Mutating a minibinder against NADH pyrophosphatase

The binder covers a patch of NADH pyrophosphatase where short stretches of strand, carrying an exposed leucine and an arginine, lie among loops rich in acidic residues. The binder has 92 residues and meets this surface mainly with its second and third helices.

Target sequence: MPIPEFIVELREKIGHAPLWLSGVSVVIRDDEGRVLLTRRADNGLWAVVSGVLEPGEEPASAAVREAKEETGVDAELIRITSVDVTEPITYPNGDITQYLDVCFLARWTGGDAHVADDENLEVAWFAPDNLPSDLTDTSRLRLEKALQDKAEAWFSAS

Starting binder: HPPTLEEKLAEALRIYEILKKIGEKYKDQLKKFEFFANAFAKKAAAIKLTPKPVRVLFQIAYQMIVELKKIGLSEEDLEEVERVEEIVIKNL

The predicted pose of the binder on its target:
């Protein structure tokens, strides 16, 4: 996920201490049922569009914003597909971050998908039955939950 | 004294050349290395000299290092890769 300016300022004050943030993920489908993935520079893996909420930002607004900022795609949100807490992520520099994640299913409504930010290496559409093998485990699970024929968002009961 | 953005960029480019030369020795064993090397070159060619794009160059260099460490490098090449890895991590 891109690191917003407010997090940079926090890290200057707290160092590598564990930080708990709010994040969004977006599973964007085109008219052929393909899903949009980005290849991240920070780990070299494919993932769904994702990002961190800015202070005061609604999750739905963040999801649409991140799709546009990362890929140039306009997305219409359909529903929330999951709410969960990620495992703690330890970055190579020692930073520890954990996210509350809200994942949305969205429809592509315009824009040509491309690398639109500095933090991604590739952007591409994939058929759900031909996903890349170097897809993050987190994104694989989010895709599974978003592509189920269910109206209800997934959550962990335990 | 903290390095300037220009000095960080120069360091990233120097590391890229080192890693690329090592990668050429092992090209038949490497899988994703050329992808990351090309991604580095593409980002570097379009670089805006601000902190985020420069940090991304180091992230890509880190992925080049990860790919090199998946194969059996000579002792000399592994030592060089580990030396530059220390520098890269400081810039992530």
């Amino acid at each position: 996920m891109p690191i917003p300016e407010f997090i940079v300022e926090l890290r200057e004050k707290i160092g590598h201490a564990p930080l708990w943030l709010s994040g969004v993920s977006v599973v964007i489908r085109d008219d052929e049922g393909r899903v949009l993935l980005t290849r991240r520079a920070d780990n070299g893996l494919w993932a769904v569009v994702s990002g961190v909420l800015e202070p005061g930002e609604e999750p739905a607004s963040a999801a649409v914003r991140e799709a546009k900022e990362e890929t140039g795609v306009d997305a219409e949100l359909i529903r929330i597909t999951s709410v969960d807490v990620t495992e703690p992520i330890t970055y190579p520099n020692g930073d520890i971050t954990q996210y509350l994640d809200v994942c949305f299913l969205a429809r592509w409504t315009g824009g040509d998908a491309h690398v639109a930010d500095d933090e991604n290496l590739e952007v591409a559409w994939f058929a759900p039955d031909n996903l890349p093998s170097d897809l993050t485990d987190t994104s694989r699970l989010r895709l599974e939950k978003a592509l189920q024929d269910k109206a209800e968002a997934w959550f962990s009961a335990s | 004294h903290p390095p300037t953005l220009e000095e960080k960029l120069a360091e990233a480019l120097r590391i890229y050349e080192i890693l690329k030369k090592i990668g050429e020795k092992y090209k038949d064993q490497l899988k994703k290395f050329e992808f990351f090397a090309n991604a580095f070159a593409k980002k570097a060619a379009a670089i805006k000299l601000t902190p985020k794009p420069v940090r991304v160059l180091f992230q890509i260099a880190y992925q080049m290092i990860v790919e090199l460490k998946k194969i059996g490098l000579s002792e000399e090449d592994l030592e060089e890769v580990e030396r530059v890895e220390e520098i890269v991590i400081k810039n992530l």

All structures and effects described here are computed, not measured. Each mutant is compared with the parent sequence, meaning the best design so far, and its mutations are carried forward only where stated.

Problem: Is predicted binding enhanced by p.Gln63Leu, in helix 3?

Solution: Yes, enhanced. Gln63 hydrogen-bonds to the backbone of target Asp42 and rests against Asn43 and Gly44. Leucine gives up the bond but keeps the packing, suggesting that a nonpolar cover suits this spot better than an amide. This mutant becomes the parent sequence.

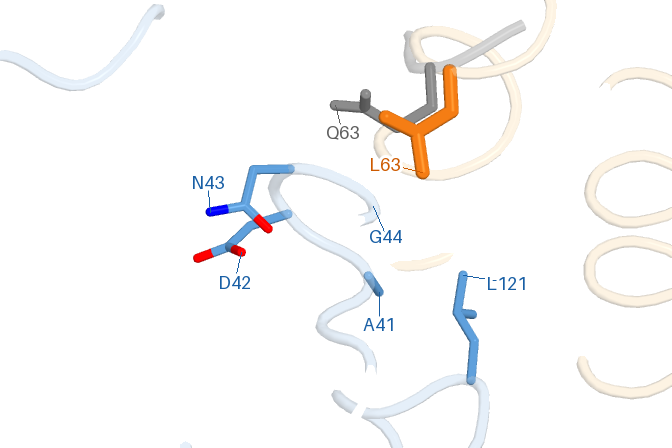
Position 63 in p.Gln63Leu near target Asp42, Asn43 and Gly44, with the old side chain gray, the new one orange and target residues blue. Throughout, dashed lines are the polar contacts of just the one model drawn; only those that persist from model to model count as bonds in the text.

Problem: Does pairing p.Phe35Tyr in helix 2 with p.Ile60Met in helix 3 help or hurt?

Solution: It hurts predicted binding. Tyr35 keeps target Arg39 and hydrogen-bonds to Glu122, but loses phenylalanine's contact with Leu121, which Met60 still touches. Binder Lys43 trades its backbone hydrogen bonds for a salt bridge to target Asp118. Neither mutation can be blamed separately.

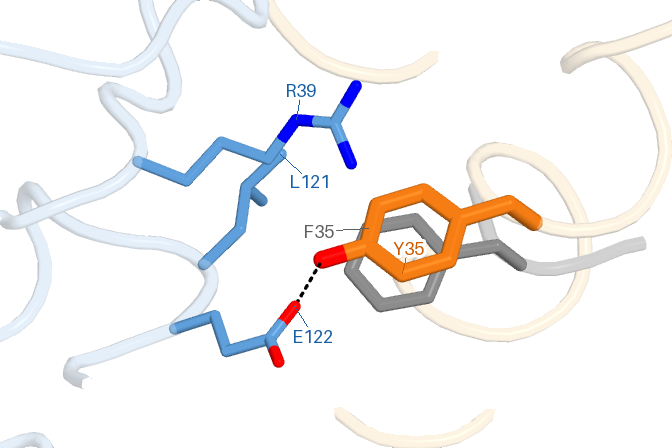
The p.Phe35Tyr mutation beside target Arg39, Leu121 and Glu122.

Problem: Does p.Lys32Tyr in helix 2, together with p.Leu63Gln, improve predicted recognition of the target?

Solution: No, recognition worsens greatly, and no reliable binding arrangement emerges. The parent's Lys32 forms a salt bridge with target Asp134, which tyrosine cannot do. Since Gln63 merely restores the starting residue, suspicion falls on Tyr32 for the extra damage.

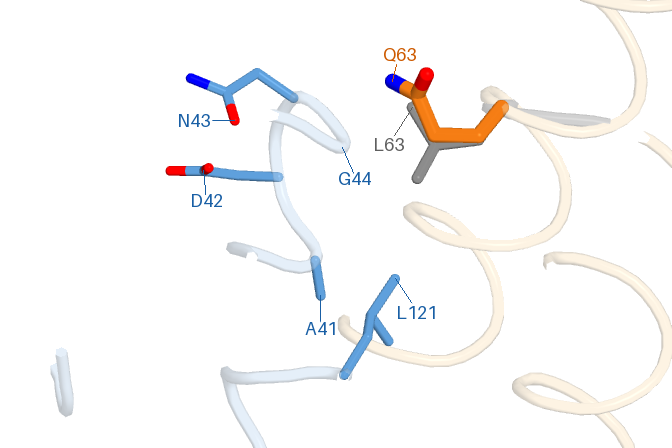
The p.Leu63Gln mutation, laid onto the earlier design's pose, near target Asp42, Asn43 and Gly44.

Problem: Should I expect p.Val56Ala, in helix 3, to leave binding intact or change it?

Solution: Expect it to stay about the same. Valine lies against target Asp118 and Glu119, whereas alanine only grazes Asp118, so this packing seems dispensable. Binder Lys43 again swaps its backbone bonds for the Asp118 salt bridge, here without evident cost.

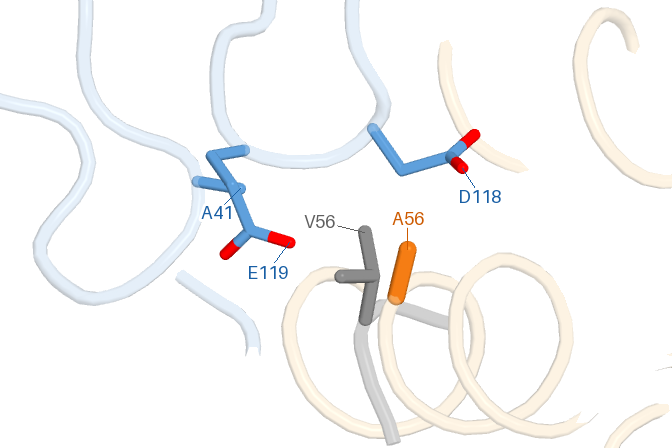
The p.Val56Ala mutation beside target Asp118 and Glu119.

Problem: Would a mutant with p.Phe36Tyr and p.Lys43Met, both in helix 2, bind less well than the parent sequence?

Solution: Yes, it is predicted to bind far less well, with no dependable placement. In the parent, Phe36 covers target Gly44 and Leu121, while Lys43 bonds to the backbone of Asp117, Asp118 and Asn120. Methionine cannot donate those bonds, and tyrosine may bury a hydroxyl; either could be responsible.

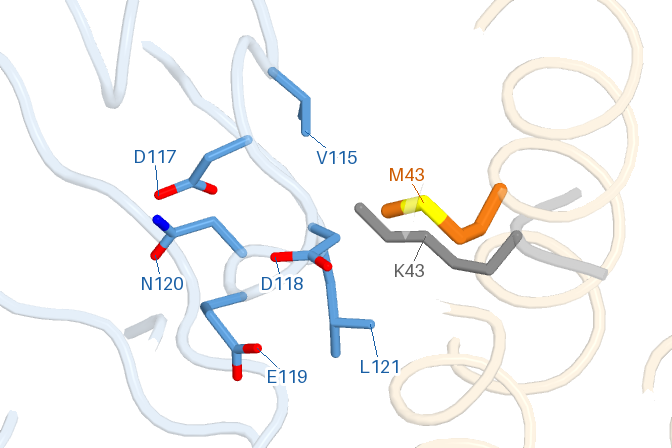
The p.Lys43Met mutation near target Asp117, Asp118 and Asn120.

Problem: Does the p.Leu63Pro mutant hold the target more tightly?

Solution: Seemingly not; its predicted grip loosens sharply. Proline touches target Asp42 instead of Asn43 and Gly44, while binder Phe36 loses Leu121 and Phe35 loses Glu122. Lacking a backbone amide hydrogen, proline probably distorts helix 3 and shifts the interface.

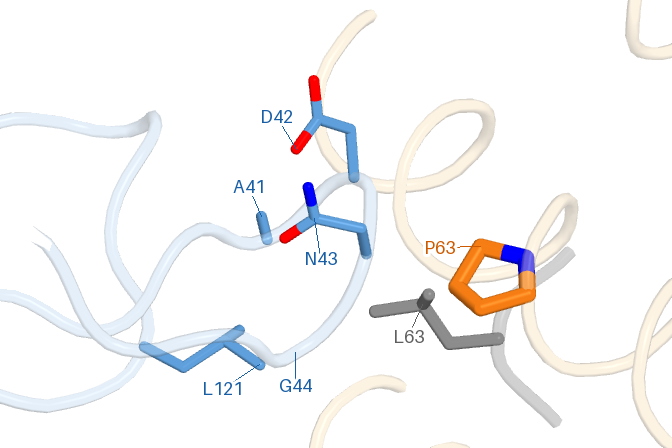
The p.Leu63Pro mutation near target Asp42, Asn43 and Gly44.

Problem: Is predicted binding enhanced by p.Gln59Arg, in helix 3?

Solution: No, it is greatly diminished. Arginine packs against target Asp42 as glutamine does, without forming a salt bridge, and binder Lys52 loses touch with target Pro2. These small changes do not explain so large a drop.

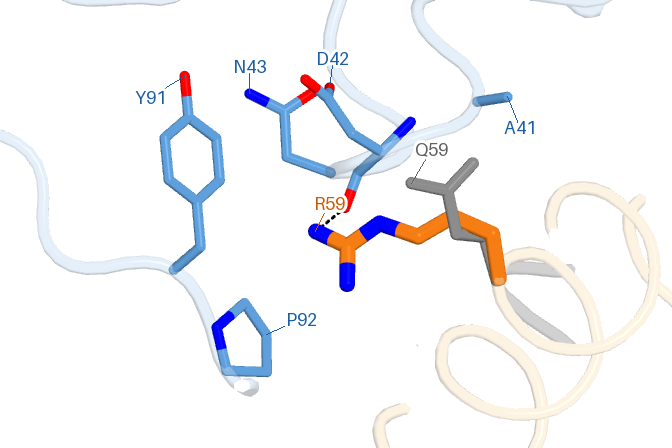
The p.Gln59Arg mutation near target Ala41, Asp42 and Asn43.

Problem: Does combining p.Gln59Asn with p.Leu92Phe, at the binder's C-terminus, help or hurt?

Solution: It hurts, by the prediction. The shorter Asn59 still meets target Asp42, and Phe92 adds target Asn93 to leucine's contact with Pro92. The contacts offer no clear reason for the decline.

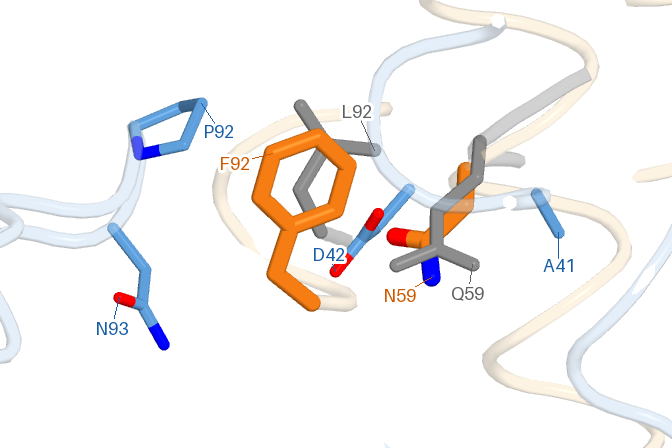
The p.Gln59Asn and p.Leu92Phe mutations with target Asp42, Pro92 and Asn93.

Problem: Do p.Lys52Asn and p.Pro53Ser, early in helix 3, confer improved recognition?

Solution: Yes, predicted recognition improves. Lys52 only leans on target Pro2 and Glu119; asparagine keeps Pro2 and hydrogen-bonds to Glu119. Ser53 scarcely reaches target Asp118, which proline packed against. The new bond may help, though the two mutations share the credit. Both enter the parent sequence.

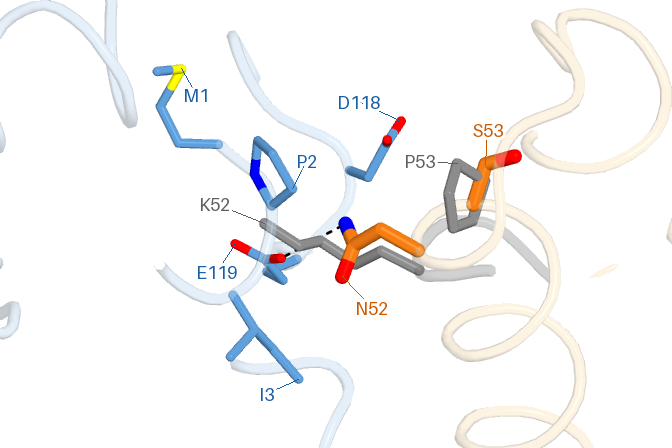
The p.Lys52Asn and p.Pro53Ser mutations near target Pro2, Asp118 and Glu119.

Problem: Should I expect p.Phe35Arg with p.Ala39Asp, both in helix 2, to leave binding intact or change it?

Solution: Expect a change for the better. Arg35 gives up phenylalanine's packing on target Leu121 and Glu122 but forms a salt bridge with Asp134. Where alanine just brushed Leu121, binder Asp39 packs against it and pairs with target Arg39. These bridges apparently outweigh the nearby like charges (binder Arg35 with target Arg39, binder Asp39 with target Glu122) and lost packing at binder Phe36 and Leu63. Both mutations are carried forward.

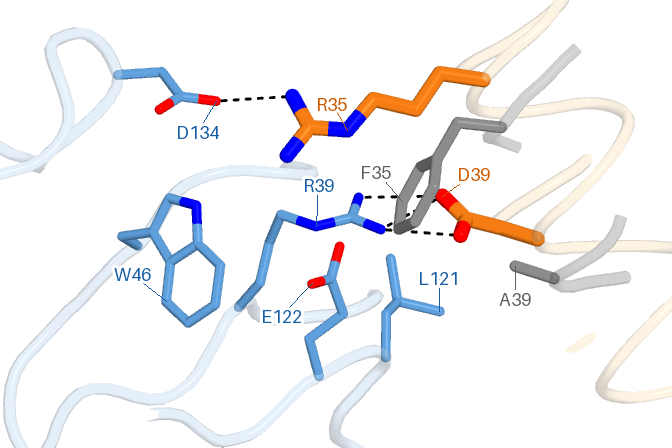
The p.Phe35Arg and p.Ala39Asp mutations among target Arg39, Leu121, Glu122 and Asp134.

Problem: Would p.Asn52Asp, with p.Ile89Thr in helix 4, bind less well than the parent sequence?

Solution: Yes, less well in the prediction. The parent's Asn52 hydrogen-bonds to target Asp118 and Glu119; aspartate loses those bonds and brings negative charge near Glu119. Thr89 also largely loses isoleucine's contact with target Asn93. Both changes plausibly contribute.

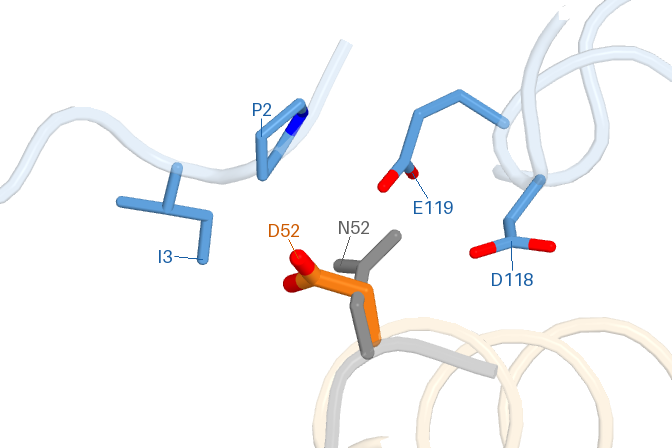
The p.Asn52Asp mutation near target Pro2, Asp118 and Glu119.

Problem: With p.Lys31Glu in a loop and p.Lys42Glu in helix 2, does the binder hold on more tightly?

Solution: Seemingly not; its predicted grip stays similar. Neither position makes lasting contact with the target before or after, which probably explains why reversing both charges matters so little.

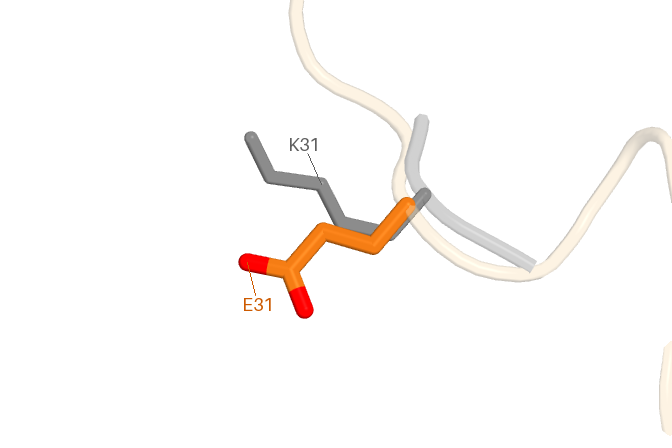
The p.Lys31Glu mutation, with no target residue close enough to draw.

Problem: Is predicted binding enhanced by p.Leu92Met?

Solution: No, essentially unaltered. Leucine rests on target Pro92, while methionine finds no stable partner. This contact at the chain's end appears to contribute little.

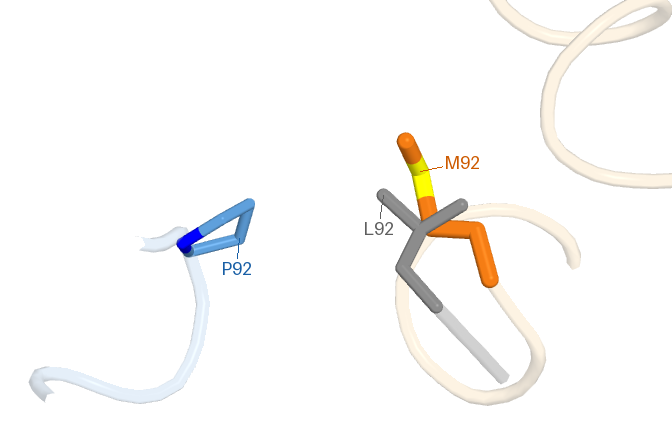
The p.Leu92Met mutation beside target Pro92.

Problem: Does p.Asp39Tyr together with p.Gln59Glu help or hurt?

Solution: It hurts predicted binding badly, leaving the binder's position uncertain. Tyrosine cannot keep the salt bridge to target Arg39, and Glu59 would put a negative charge beside target Asp42. Either might be enough.

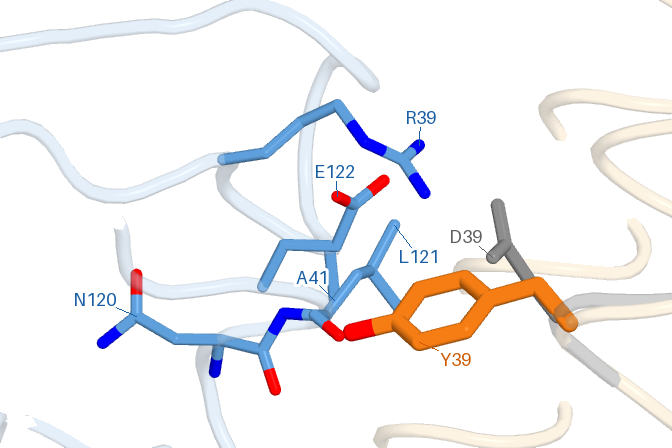
The p.Asp39Tyr mutation, laid onto the earlier design's pose, near target Arg39, Leu121 and Glu122.

Problem: Do p.Lys32Glu and p.Ile60Arg confer improved recognition?

Solution: No, predicted recognition worsens severely, and no trustworthy complex forms. By now Lys32 only skims target Leu45 and Asp134, but glutamate could repel the latter. Arg60 would bring bulk and charge where isoleucine fits against target Leu121. Their effects cannot be separated.

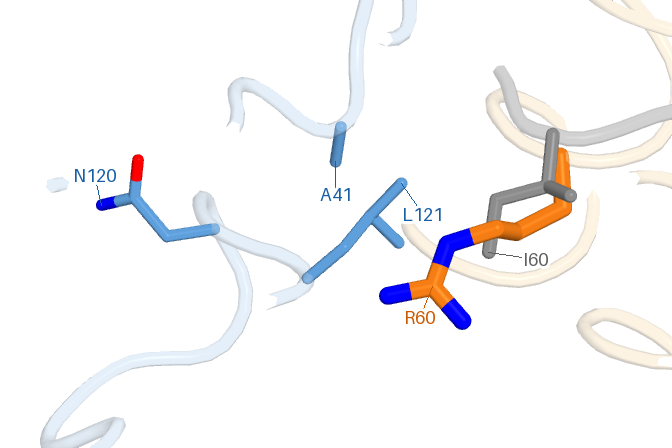
The p.Ile60Arg mutation near target Ala41, Asn120 and Leu121.

Problem: Should I expect p.Ile60Phe to leave binding intact or change it?

Solution: Expect a large change for the worse, with no convincing docking. Phenylalanine is hydrophobic like isoleucine, so the contact with target Leu121 probably depends on shape, with little room for a ring.

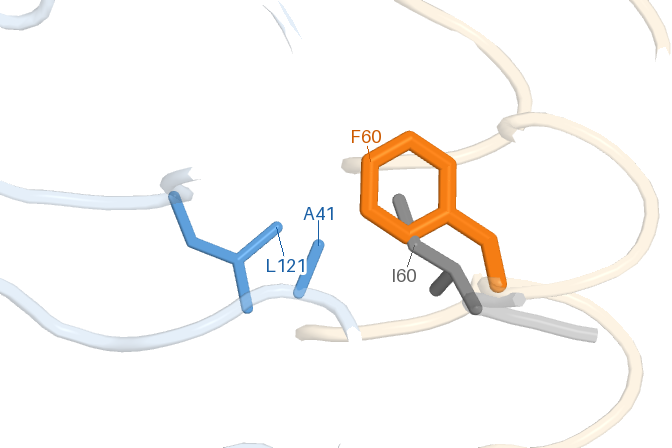
The p.Ile60Phe mutation beside target Ala41 and Leu121.

Problem: Would p.Arg35Val with p.Ile60Val bind less well than the parent sequence?

Solution: Yes, far less well by prediction, and its placement is in doubt. Val35 cannot form arginine's salt bridge with target Asp134, and the shorter Val60 may fall short of target Leu121. Neither is tested alone.

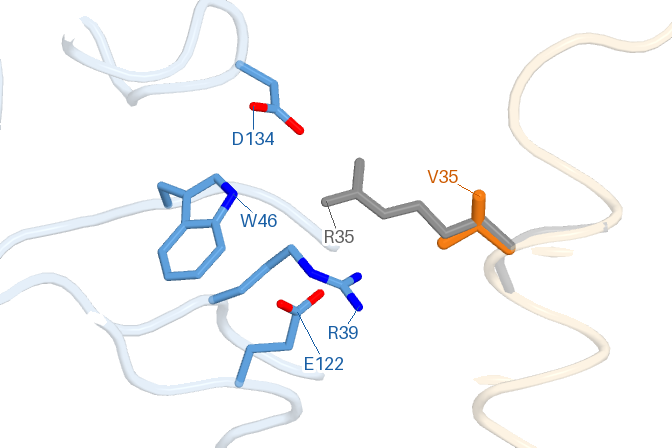
The p.Arg35Val mutation, laid onto the earlier design's pose, near target Arg39, Glu122 and Asp134.

Problem: Does p.Tyr62Asn in helix 3, with p.Leu92Phe, tighten the hold on the target?

Solution: Seemingly not; the predicted grip stays similar. Asn62 nearly loses tyrosine's contact with target Pro92, while Phe92 reaches Pro92 and Asn93, and binder Leu63 regains target Gly44. The changes may offset each other, or this edge may matter little. Tolerance of Phe92 here hints that Asn59 caused the earlier paired decline.

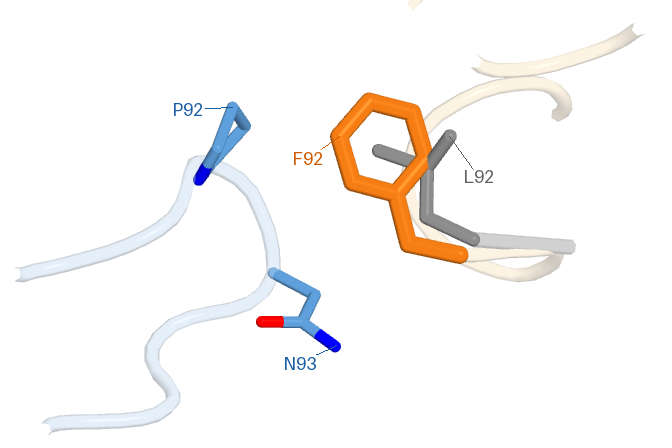
The p.Leu92Phe mutation beside target Pro92 and Asn93.

The best design carries p.Phe35Arg, p.Ala39Asp, p.Lys52Asn, p.Pro53Ser and p.Gln63Leu. It is predicted to bind far better than the starting binder, through a confidently modelled interface.

Final binder: HPPTLEEKLAEALRIYEILKKIGEKYKDQLKKFERFANDFAKKAAAIKLTPNSVRVLFQIAYLMIVELKKIGLSEEDLEEVERVEEIVIKNL

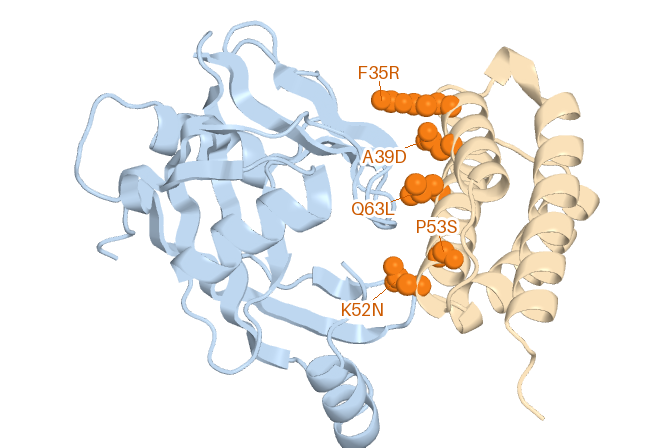
The whole final complex, with the target pale blue, the binder pale orange and side chains that differ from the start as orange spheres.

The predictions favor a nonpolar center on the binder: Ile60 against target Leu121, Phe36 against Gly44 and Leu63 against Asn43. Around it they favor matched charges, with binder Arg35 reaching target Asp134 and binder Asp39 reaching target Arg39, a pair introduced together. The target's loop from Asp117 to Asn120 appears to suit hydrogen-bond donors such as binder Lys43 and Asn52, the latter introduced alongside Ser53. Glutamine remains the favored residue at binder position 59, beside target Asp42.

Binder positions 31, 42, 56, 62 and 92 tolerate the changes tried, some in pairs. The predictions argue most directly against phenylalanine at 60, proline at 63 and arginine at 59. On the weaker evidence of paired mutations, they also discourage replacing Lys32 or Ile60, removing the salt bridges of helix 2, and placing acidic side chains beside target Asp42 or Glu119.